The target is Cas2 from Betaproteobacteria, a CRISPR-associated endonuclease whose family helps bacteria acquire new spacers. The site is the edge of a β-sheet and the helix beside it, and the binder is a 124-residue nanobody. All structures and binding effects here are model predictions, and experiments might show something different.

Target sequence: MTTTRPRLTRWHIAYDIADPRRLRRVERALAAVGERVHNSLFVCELSAAELSALQTRLDERIDAGADVLRYTPLCRRDEARLRHLGRSASPDRADAWIV

Starting nanobody: QVQLVESGGGLVQAGGSLKVSCAASGRTSSIKNVAWFRQAPGKEREFVSGIFGKAMEVYADSVKGRFTISRDNTKNTVSLQMDSLKPEDTAVYYCAASENSNGINLPPSFFDYWGQGTQVTVSS

The two are predicted to dock like this:
């Protein structure tokens, strides 16, 4: 039997927001669920439900004609191995291969 | 009732660039998401990039920074600009579309319409 804990995926979320007020709102929403790692880039570890909720919040805060959000799911090498419970000894690691 | 046609595939040398395009026809107003998949011989079809809803662009990690997806609503087209191509990018590239707006869904089973594919070959 698998664990009842939600499966998390690590996401890089980059943004290009044209308006300073919208930018602050987008950054605040991202900061609630992740960490800034560069100008205009957050890393967020999210379940499918948390990702869906974040997308809804961001959609409410952007102007689709001027703004863009770029999502990249990061390979969770240990997550693939950890899907079998006997491999839980390898926790999430830094994403050194993100380009 | 929606038809997708890919174009722009071809042979290119490693380090080169190529742009593939997906033209949609029919009842295109029902389309919420458009994505590119690719399939190399002997491998499963894999997600490359997509535009979901209004402004959400998604990129597989293997193509991030090298590929750029764009939409041209006046031509009902979605294009994938592929730069810094590698032999590993060799595949048939498929355009796929979905009417469902339930957020980002990457597996092929979430896509309702598929094009015939266009071959991209990157020689070393």
């Amino acid at each position: 039997m698998t664990t009842t804990r939600p499966r998390l995926t690590r996401w890089h979320i980059a943004y290009d927001i044209a308006d300073p007020r919208r930018l602050r709102r987008v950054e605040r929403a991202l900061a609630a669920v992740g960490e800034r790692v560069h100008n205009s880039l957050f890393v967020c570890e999210l379940s499918a439900a948390e990702l869906s909720a974040l997308q809804t919040r961001l959609d409410e805060r952007i102007d689709a004609g001027a703004d863009v959000l770029r999502y990249t799911p990061l390979c969770r090498r240990d997550e693939a191995r950890l899907r079998h419970l006997g491999r839980s000894a390898s926790p999430d690691r830094a994403d050194a291969w993100i380009v | 009732q929606v038809q997708l046609v890919e174009s722009g595939g071809g042979l290119v040398q490693a380090g080169g660039s190529l742009k593939v395009s997906c033209a949609a026809s029919g009842r295109t107003s029902s389309i919420k998401n458009v994505a590119w998949f690719r399939q190399a011989p002997g491998k499963e079809r894999e997600f490359v990039s997509g535009i979901f809803g209004k402004a959400m662009e998604v990129y597989a990690d293997s193509v991030k920074g090298r590929f750029t997806i764009s939409r041209d609503n006046t031509k009902n087209t979605v294009s994938l600009q592929m730069d810094s191509l590698k032999p590993e990018d060799t595949a048939v590239y498929y355009c796929a579309a979905s009417e469902n707006s339930n957020g980002i869904n990457l597996p092929p089973s979430f896509f309702d319409y598929w094009g015939q594919g266009t071959q991209v070959t990157v020689s070393s």

Residues are numbered sequentially along each chain, not by an antibody scheme. At the start, the nanobody's CDR2 runs along a target strand, with Ala55, Glu57 and Tyr59 making backbone hydrogen bonds to the target's Leu69 and Tyr71. CDR3 and the framework add contacts on either side. Each candidate is built on the current lead, initially the starting nanobody, and its edits carry forward only if it is predicted to bind better.

## Candidate 1: Ile104Tyr

Ile104Tyr is expected to weaken binding. In the current lead, this CDR3 isoleucine rests against the target's Gln55 and Tyr71. With tyrosine there, the nanobody cannot be placed reliably. A long, rigid ring may be awkward in a spot occupied by a compact aliphatic side chain.

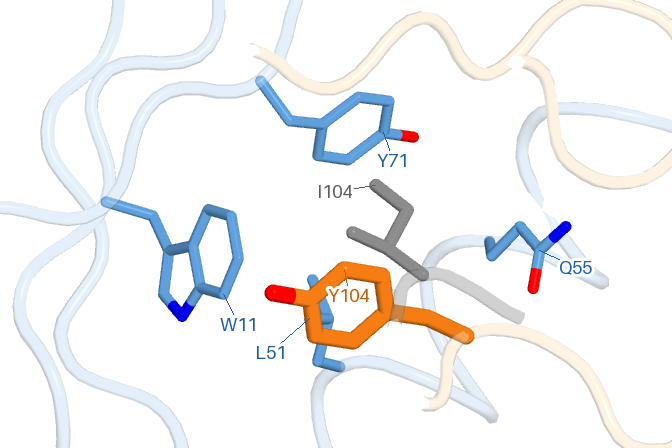
Ile104Tyr beside the target's Trp11, Leu51, Gln55 and Tyr71, with the old side chain gray, the new one orange and target residues blue. The close-ups each come from a single predicted structure, whose polar contacts are dashed; the description keeps to bonds found in a majority of the models.

## Candidate 2: Tyr59Trp

For Tyr59Trp, the predicted consequence for complex formation is a large loss. Tyr59 of CDR2 lays its ring on the target's Arg70 while its backbone pairs with Tyr71. The variant has no dependable binding geometry. Tryptophan can also stack on arginine, but its wider double ring may not fit while the backbones stay paired.

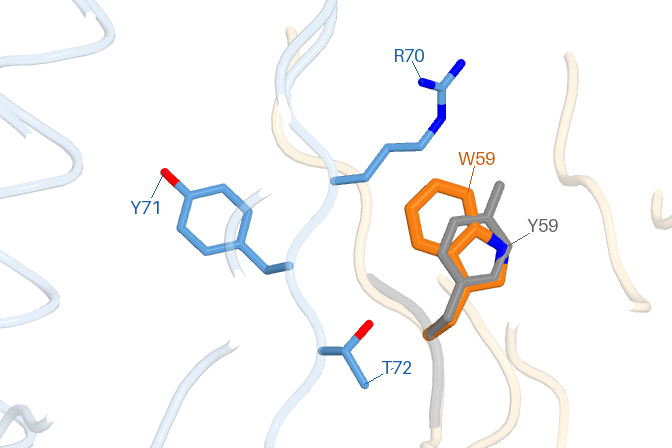
Tyr59Trp, overlaid on the earlier pose, with the target's Arg70, Tyr71 and Thr72.

## Candidate 3: Tyr59Trp and Gly103Asn

With Tyr59Trp and Gly103Asn, the modelled bond with the target is much weaker than in the current lead. Gly103 of CDR3 only grazes the target's Gln55, and asparagine could offer it a hydrogen bond, but no clear arrangement emerges. Trp59 is already very costly alone, so this shows only that Asn103 does not rescue it.

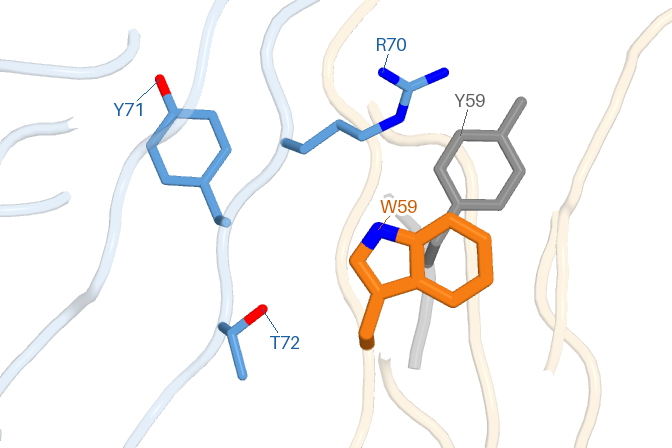
Tyr59Trp in the double variant, near the target's Arg70, Tyr71 and Thr72.

## Candidate 4: Tyr59Phe

Tyr59Phe is expected to reduce binding. Phenylalanine keeps both the packing against the target's Arg70 and the backbone bond to Tyr71, so the contacts do not explain the drop. The only chemical change is removal of the hydroxyl, which suggests that a polar tip suits this position.

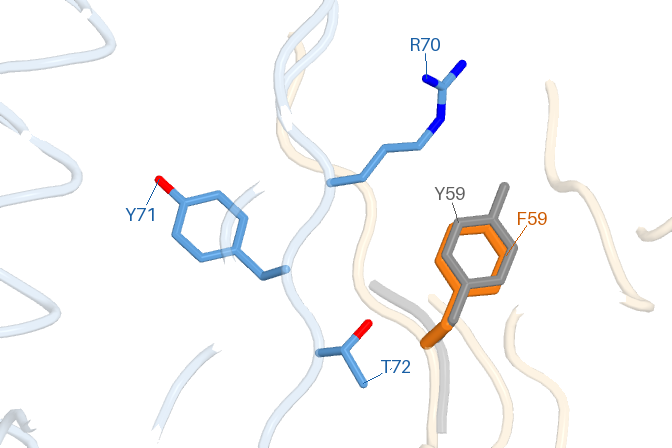
Tyr59Phe next to the target's Arg70, Tyr71 and Thr72.

## Candidate 5: Ala55Val and Met56Leu

Ala55Val with Met56Leu brings a large predicted loss in complex formation. In the current lead's CDR2, Ala55 bonds through its backbone to the target's Leu69, and Met56 lies against Gln55 and Tyr71. The variant's position on the target is uncertain. Both edits add branching close to the paired strands, and either or both could be responsible.

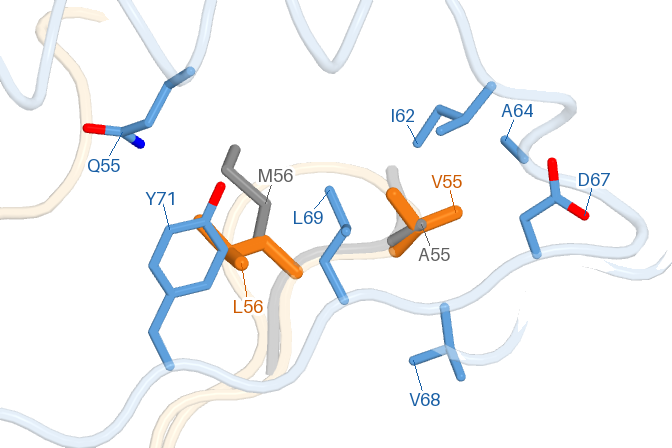
Ala55Val and Met56Leu, overlaid on the earlier pose, with target residues including Gln55, Ile62, Leu69 and Tyr71.

## Candidate 6: Val58Thr and Ile104Asn

In the variant with Val58Thr and Ile104Asn, predicted binding is far weaker than in the current lead. Val58 of CDR2 sits against the target's Trp11 and Tyr71, and Ile104 shares that tyrosine. Once both are polar, no convincing complex forms in the model. Covering these rings probably calls for nonpolar side chains, though the two effects cannot be separated.

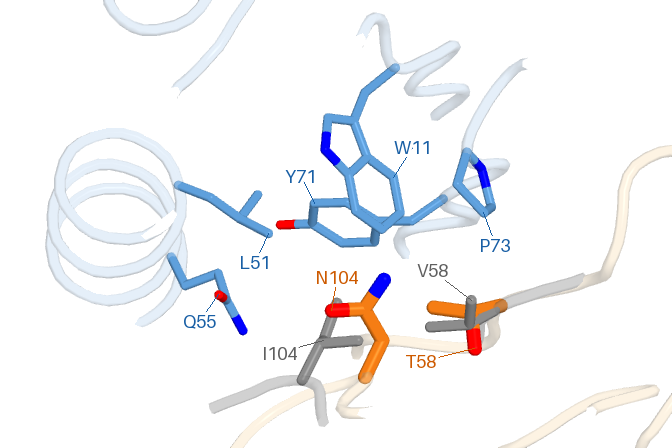
Val58Thr and Ile104Asn, overlaid on the earlier pose, with the target's Trp11, Leu51, Gln55, Tyr71 and Pro73.

## Candidate 7: Ile104Val

Ile104Val is expected to improve binding. One carbon smaller, this CDR3 residue leaves the target's Gln55 and Tyr71, settles against Leu51 and makes a backbone hydrogen bond to Ser52. The nanobody's Met56 now reaches Leu51 too, while Ala55 loses its bond to Leu69 and Glu57 its contact with Val68.

A smaller hydrophobic side chain seems to let both loops close on the helix, outweighing those losses. This variant becomes the current lead.

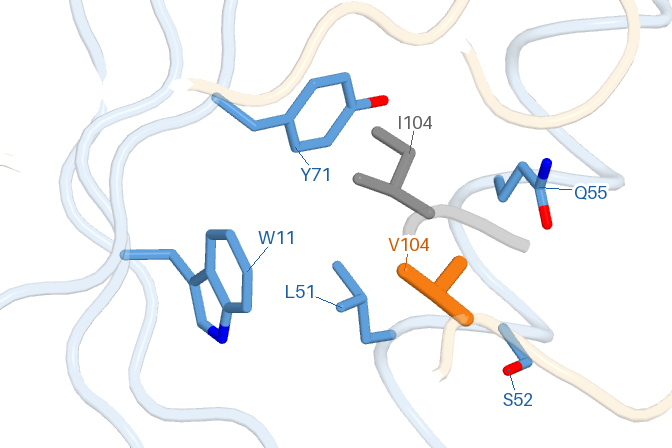
Ile104Val among the target's Trp11, Leu51, Ser52, Gln55 and Tyr71.

## Candidate 8: Tyr59Trp and Gly103Ile

The computed effect of Tyr59Trp with Gly103Ile on complex formation is a large loss. In the current lead, Tyr59 still lies on the target's Arg70, and Gly103 brushes Ser52. The variant cannot be docked with any certainty. This matches the earlier Trp59 variants and says little about isoleucine at 103.

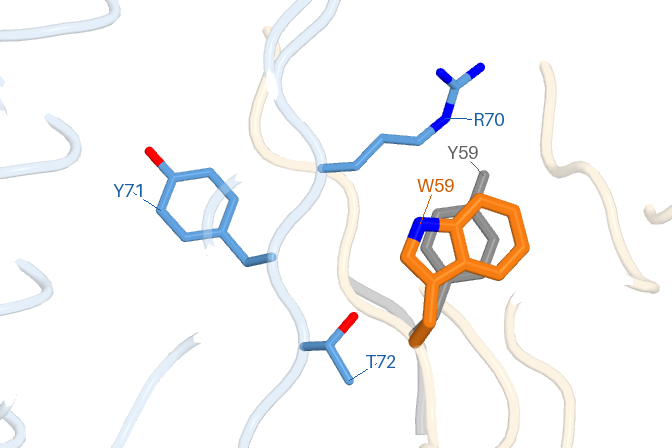
Tyr59Trp in this double variant, beside the target's Arg70, Tyr71 and Thr72.

## Candidate 9: Tyr59Asn

In the Tyr59Asn variant, the predicted bond with the target is weaker than in the current lead. Asparagine keeps the backbone hydrogen bond to the target's Tyr71 but no longer lies against Arg70. Polarity alone appears insufficient here. Taken with the phenylalanine result, this suggests that both the ring and the hydroxyl of tyrosine contribute.

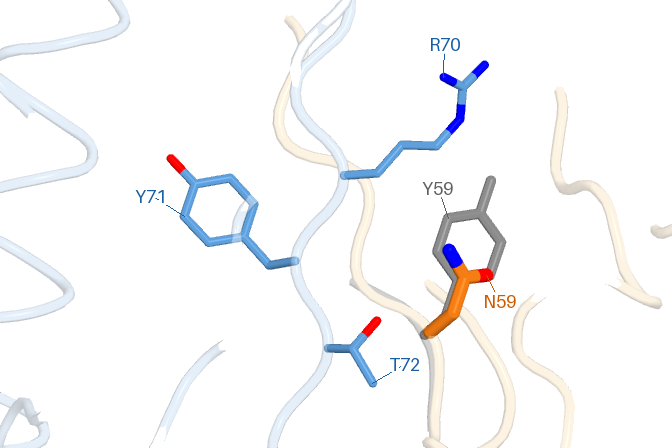
Tyr59Asn with the target's Arg70, Tyr71 and Thr72.

## Candidate 10: Gly103Met

Gly103Met is expected to weaken binding. Glycine at this CDR3 position just skims the target's Ser52. Methionine finds a hydrophobic partner in Leu69, but with the nanobody bound in a different way. The new contact therefore does not simply add to the old interface, which may have trouble accommodating a long side chain here.

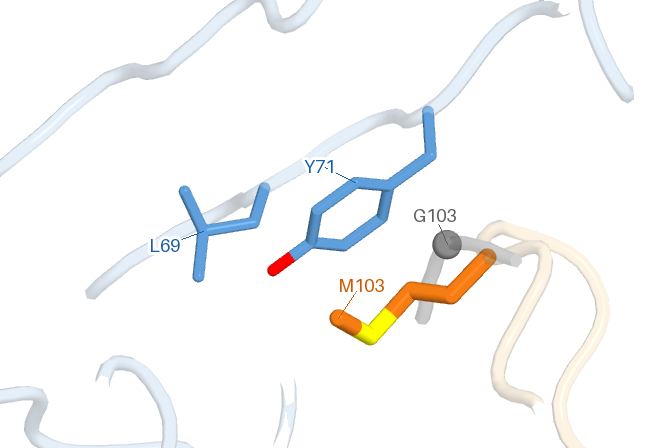
Gly103Met near the target's Leu69 and Tyr71, with the earlier nanobody overlaid on the new pose.

## Candidate 11: Phe110Tyr

For Phe110Tyr, the predicted consequence for complex formation is a gain. Neither ring at this CDR3 position touches the target consistently, so the contacts offer no explanation. The added hydroxyl might steady the loop or suit its surroundings within the nanobody. Tyr110 joins Val104 in the current lead.

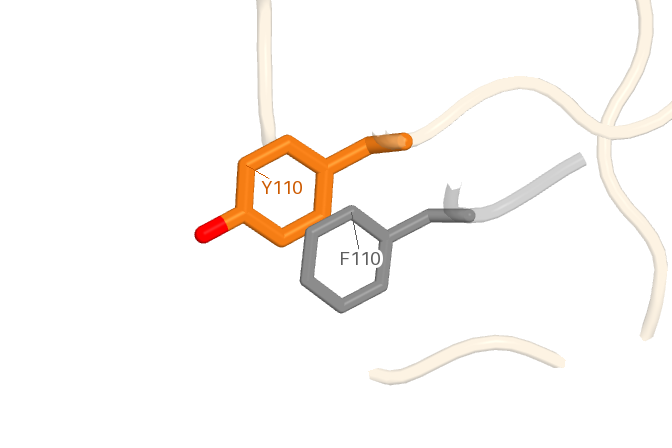
Phe110Tyr, with no target residue close enough to be drawn.

## Candidate 12: Tyr59Asn and Gly103Asp

With Tyr59Asn and Gly103Asp, modelled binding is weaker than in the current lead. Asn59 again keeps the backbone bond to the target's Tyr71 and gives up Arg70. Where Gly103 only brushed the target's Ser52 and Gln55, aspartate hydrogen-bonds to Ser52, and the nanobody's Lys54 picks up a contact with Ala64. These additions apparently do not make up for the missing ring, although Asp103 is not assessed alone.

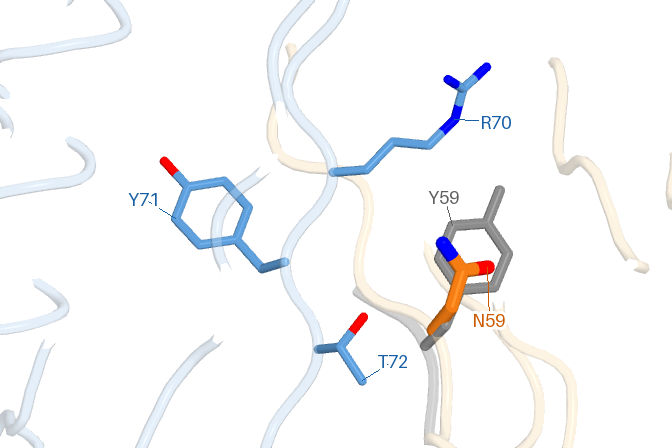
Tyr59Asn in the double variant, next to the target's Arg70, Tyr71 and Thr72.

## Candidate 13: Lys54Pro and Pro107Glu

Lys54Pro and Pro107Glu together are expected to strengthen binding. Proline at 54 in CDR2 rests on the target's Asp59, as lysine does in the current lead, and the neighboring Ala55 gains a contact with the target's Ile62. Position 107 in CDR3 makes no lasting target contact before or after.

Proline may hold the CDR2 turn in a useful shape, and glutamate suits a position facing water, but neither can be credited separately. Both edits pass into the current lead.

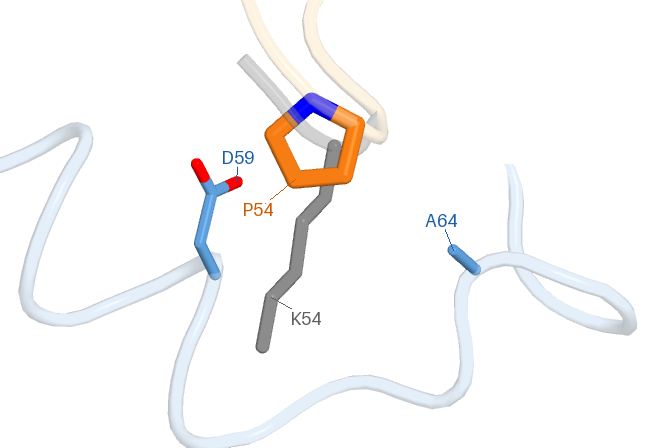
Lys54Pro beside the target's Asp59 and Ala64.

## Candidate 14: Ala55Glu

Ala55Glu brings a large predicted loss in complex formation. The methyl group of this CDR2 alanine sits against the target's Ile62, whereas the glutamate variant has no well-defined placement. A longer, negatively charged side chain probably suits neither that nonpolar contact nor the target's nearby Asp59, Asp63 and Asp67.

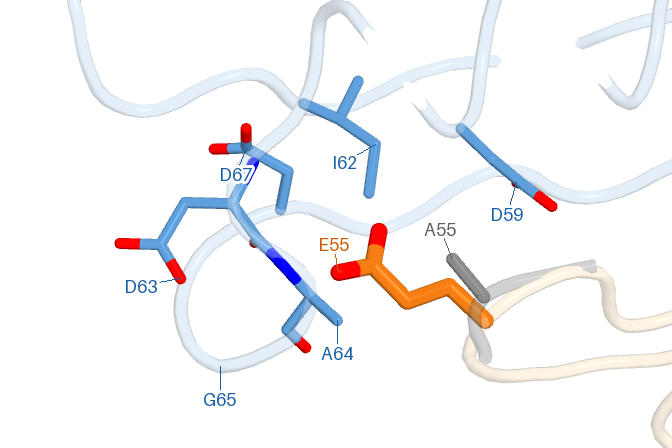
Ala55Glu, overlaid on the earlier pose, with target residues including Asp59, Ile62, Asp63 and Asp67.

## Candidate 15: Glu107Ile

In the Glu107Ile variant, the predicted bond with the target is much weaker than in the current lead. Glutamate here in CDR3 has no regular partner on the target. Isoleucine meets the target's Ser52, Gln55 and Asp59, but in a different binding arrangement. These polar residues are poor partners for a hydrophobic side chain, and touching them evidently does not compensate for leaving the earlier pose.

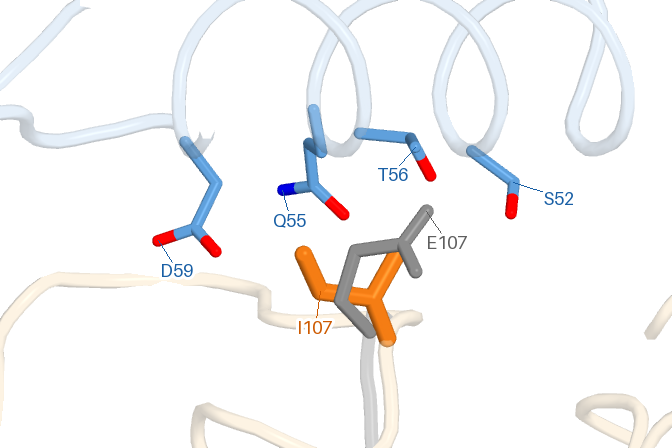
Glu107Ile with the target's Ser52, Gln55, Thr56 and Asp59, the earlier nanobody overlaid on the new pose.

## Candidate 16: Glu57Trp and Val104Tyr

Glu57Trp with Val104Tyr is expected to weaken binding greatly. Tryptophan at 57 in CDR2 keeps the backbone bonds to the target's Leu69 and Tyr71 and lies against Leu69 and Arg70, but it cannot make glutamate's salt bridge to Arg70. Tyr104 touches the target's Leu51, as valine does. The lost charge pair is a plausible cause, but tyrosine at 104 is also unfavorable in candidate 1, so both edits may contribute.

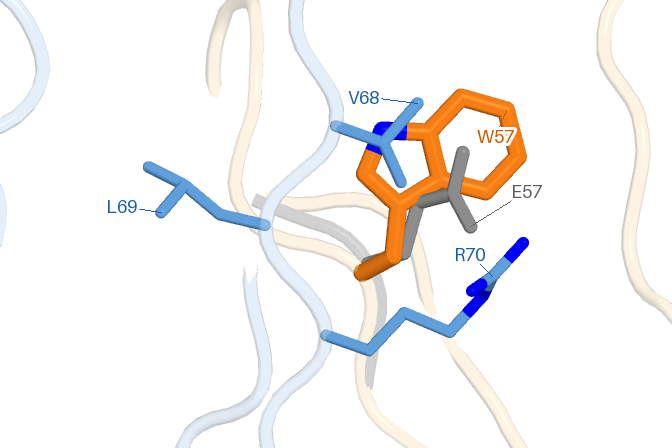
Glu57Trp against the target's Val68, Leu69 and Arg70.

## Candidate 17: Tyr59Glu and Val104Ile

The computed effect of Tyr59Glu with Val104Ile on complex formation is a large loss. In the current lead, Tyr59 covers the target's Arg70 and Val104 meets Leu51. Glutamate could in principle pair with the arginine, yet the model finds no trustworthy complex. The variant both removes the ring at 59 and reverses the favorable edit at 104, so the loss cannot be assigned to just one.

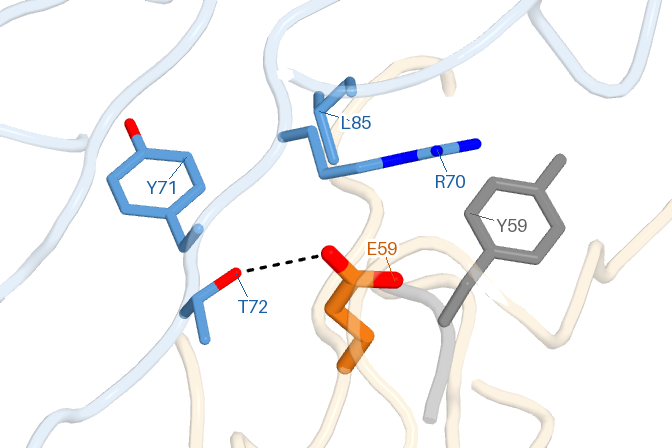
Tyr59Glu near the target's Arg70, Tyr71, Thr72 and Leu85.

## Candidate 18: Met56Leu

In the Met56Leu variant, predicted binding is far weaker than in the current lead. Met56 of CDR2 spans the target's Leu51, Gln55 and Tyr71, bridging helix and strand. With leucine, the nanobody's placement becomes unreliable. Both residues are hydrophobic, so shape is the likely issue: methionine's flexible, unbranched chain can thread where a forked one may not. This edit could by itself account for candidate 5.

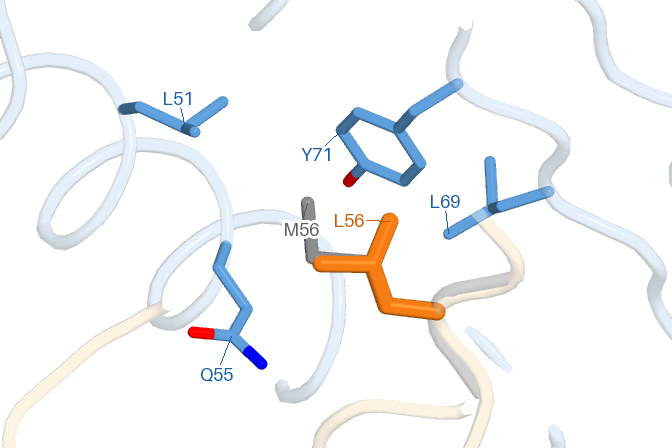
Met56Leu, overlaid on the earlier pose, with the target's Leu51, Gln55, Leu69 and Tyr71.

## Candidate 19: Gly53Pro

Gly53Pro is expected to reduce binding. Both residues at this CDR2 position make only glancing contact with the target's Gln55. Elsewhere, the nanobody's Tyr59 gains a backbone hydrogen bond to Thr72 and its framework Asp61 reaches Leu74, so the contacts do not account for the decline. A second proline next to Pro54 may strain a turn that needs glycine's freedom.

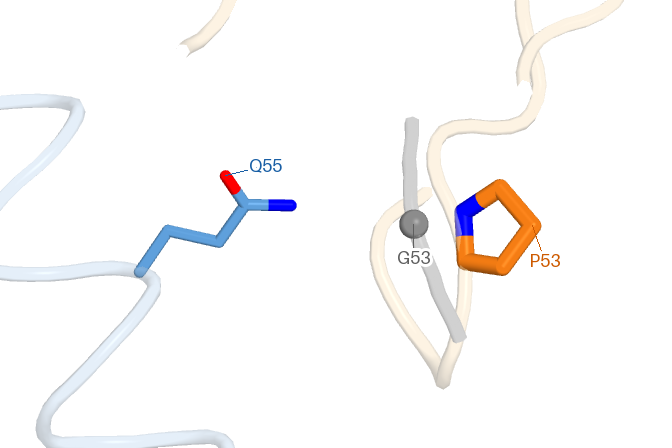
Gly53Pro beside the target's Gln55.

## The final design and what the target wants

The best design is candidate 13, which carries Lys54Pro, Ile104Val, Pro107Glu and Phe110Tyr. It is predicted to bind far better than the starting nanobody, and its interface is modelled with confidence.

Final nanobody: QVQLVESGGGLVQAGGSLKVSCAASGRTSSIKNVAWFRQAPGKEREFVSGIFGPAMEVYADSVKGRFTISRDNTKNTVSLQMDSLKPEDTAVYYCAASENSNGVNLEPSYFDYWGQGTQVTVSS

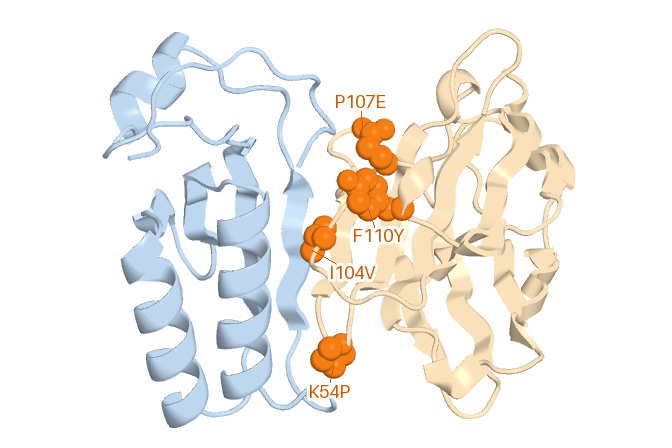
The whole final complex, with the target pale blue, the nanobody pale orange and side chains that differ from the start as orange spheres.

The predictions favor an interface carried by CDR2, with the backbones of Glu57 and Tyr59 paired to the target's strand at Leu69 and Tyr71. These two residues also engage the target's Arg70, glutamate through a salt bridge and tyrosine through its ring, and no replacement tried matches tyrosine. The nanobody's Phe52 adds a backbone hydrogen bond to the target's Gln55, and framework Asp61 and Lys64 rest on Thr72.

Between strand and helix, the predictions favor nonpolar side chains of the right shape: flexible Met56 across the target's Leu51, Gln55 and Tyr71, Val58 on Trp11 and Tyr71, small Val104 on Leu51, and Ala55 against Ile62. They also favor keeping glycine at 53 and 103, tyrosine at 110, and Pro54 together with Glu107.

They disfavor tryptophan at 59, leucine at 56, glutamate at 55, larger side chains at 104 and isoleucine at 107. Added contacts are not enough in themselves, since several candidates gain them and are still predicted to bind less well.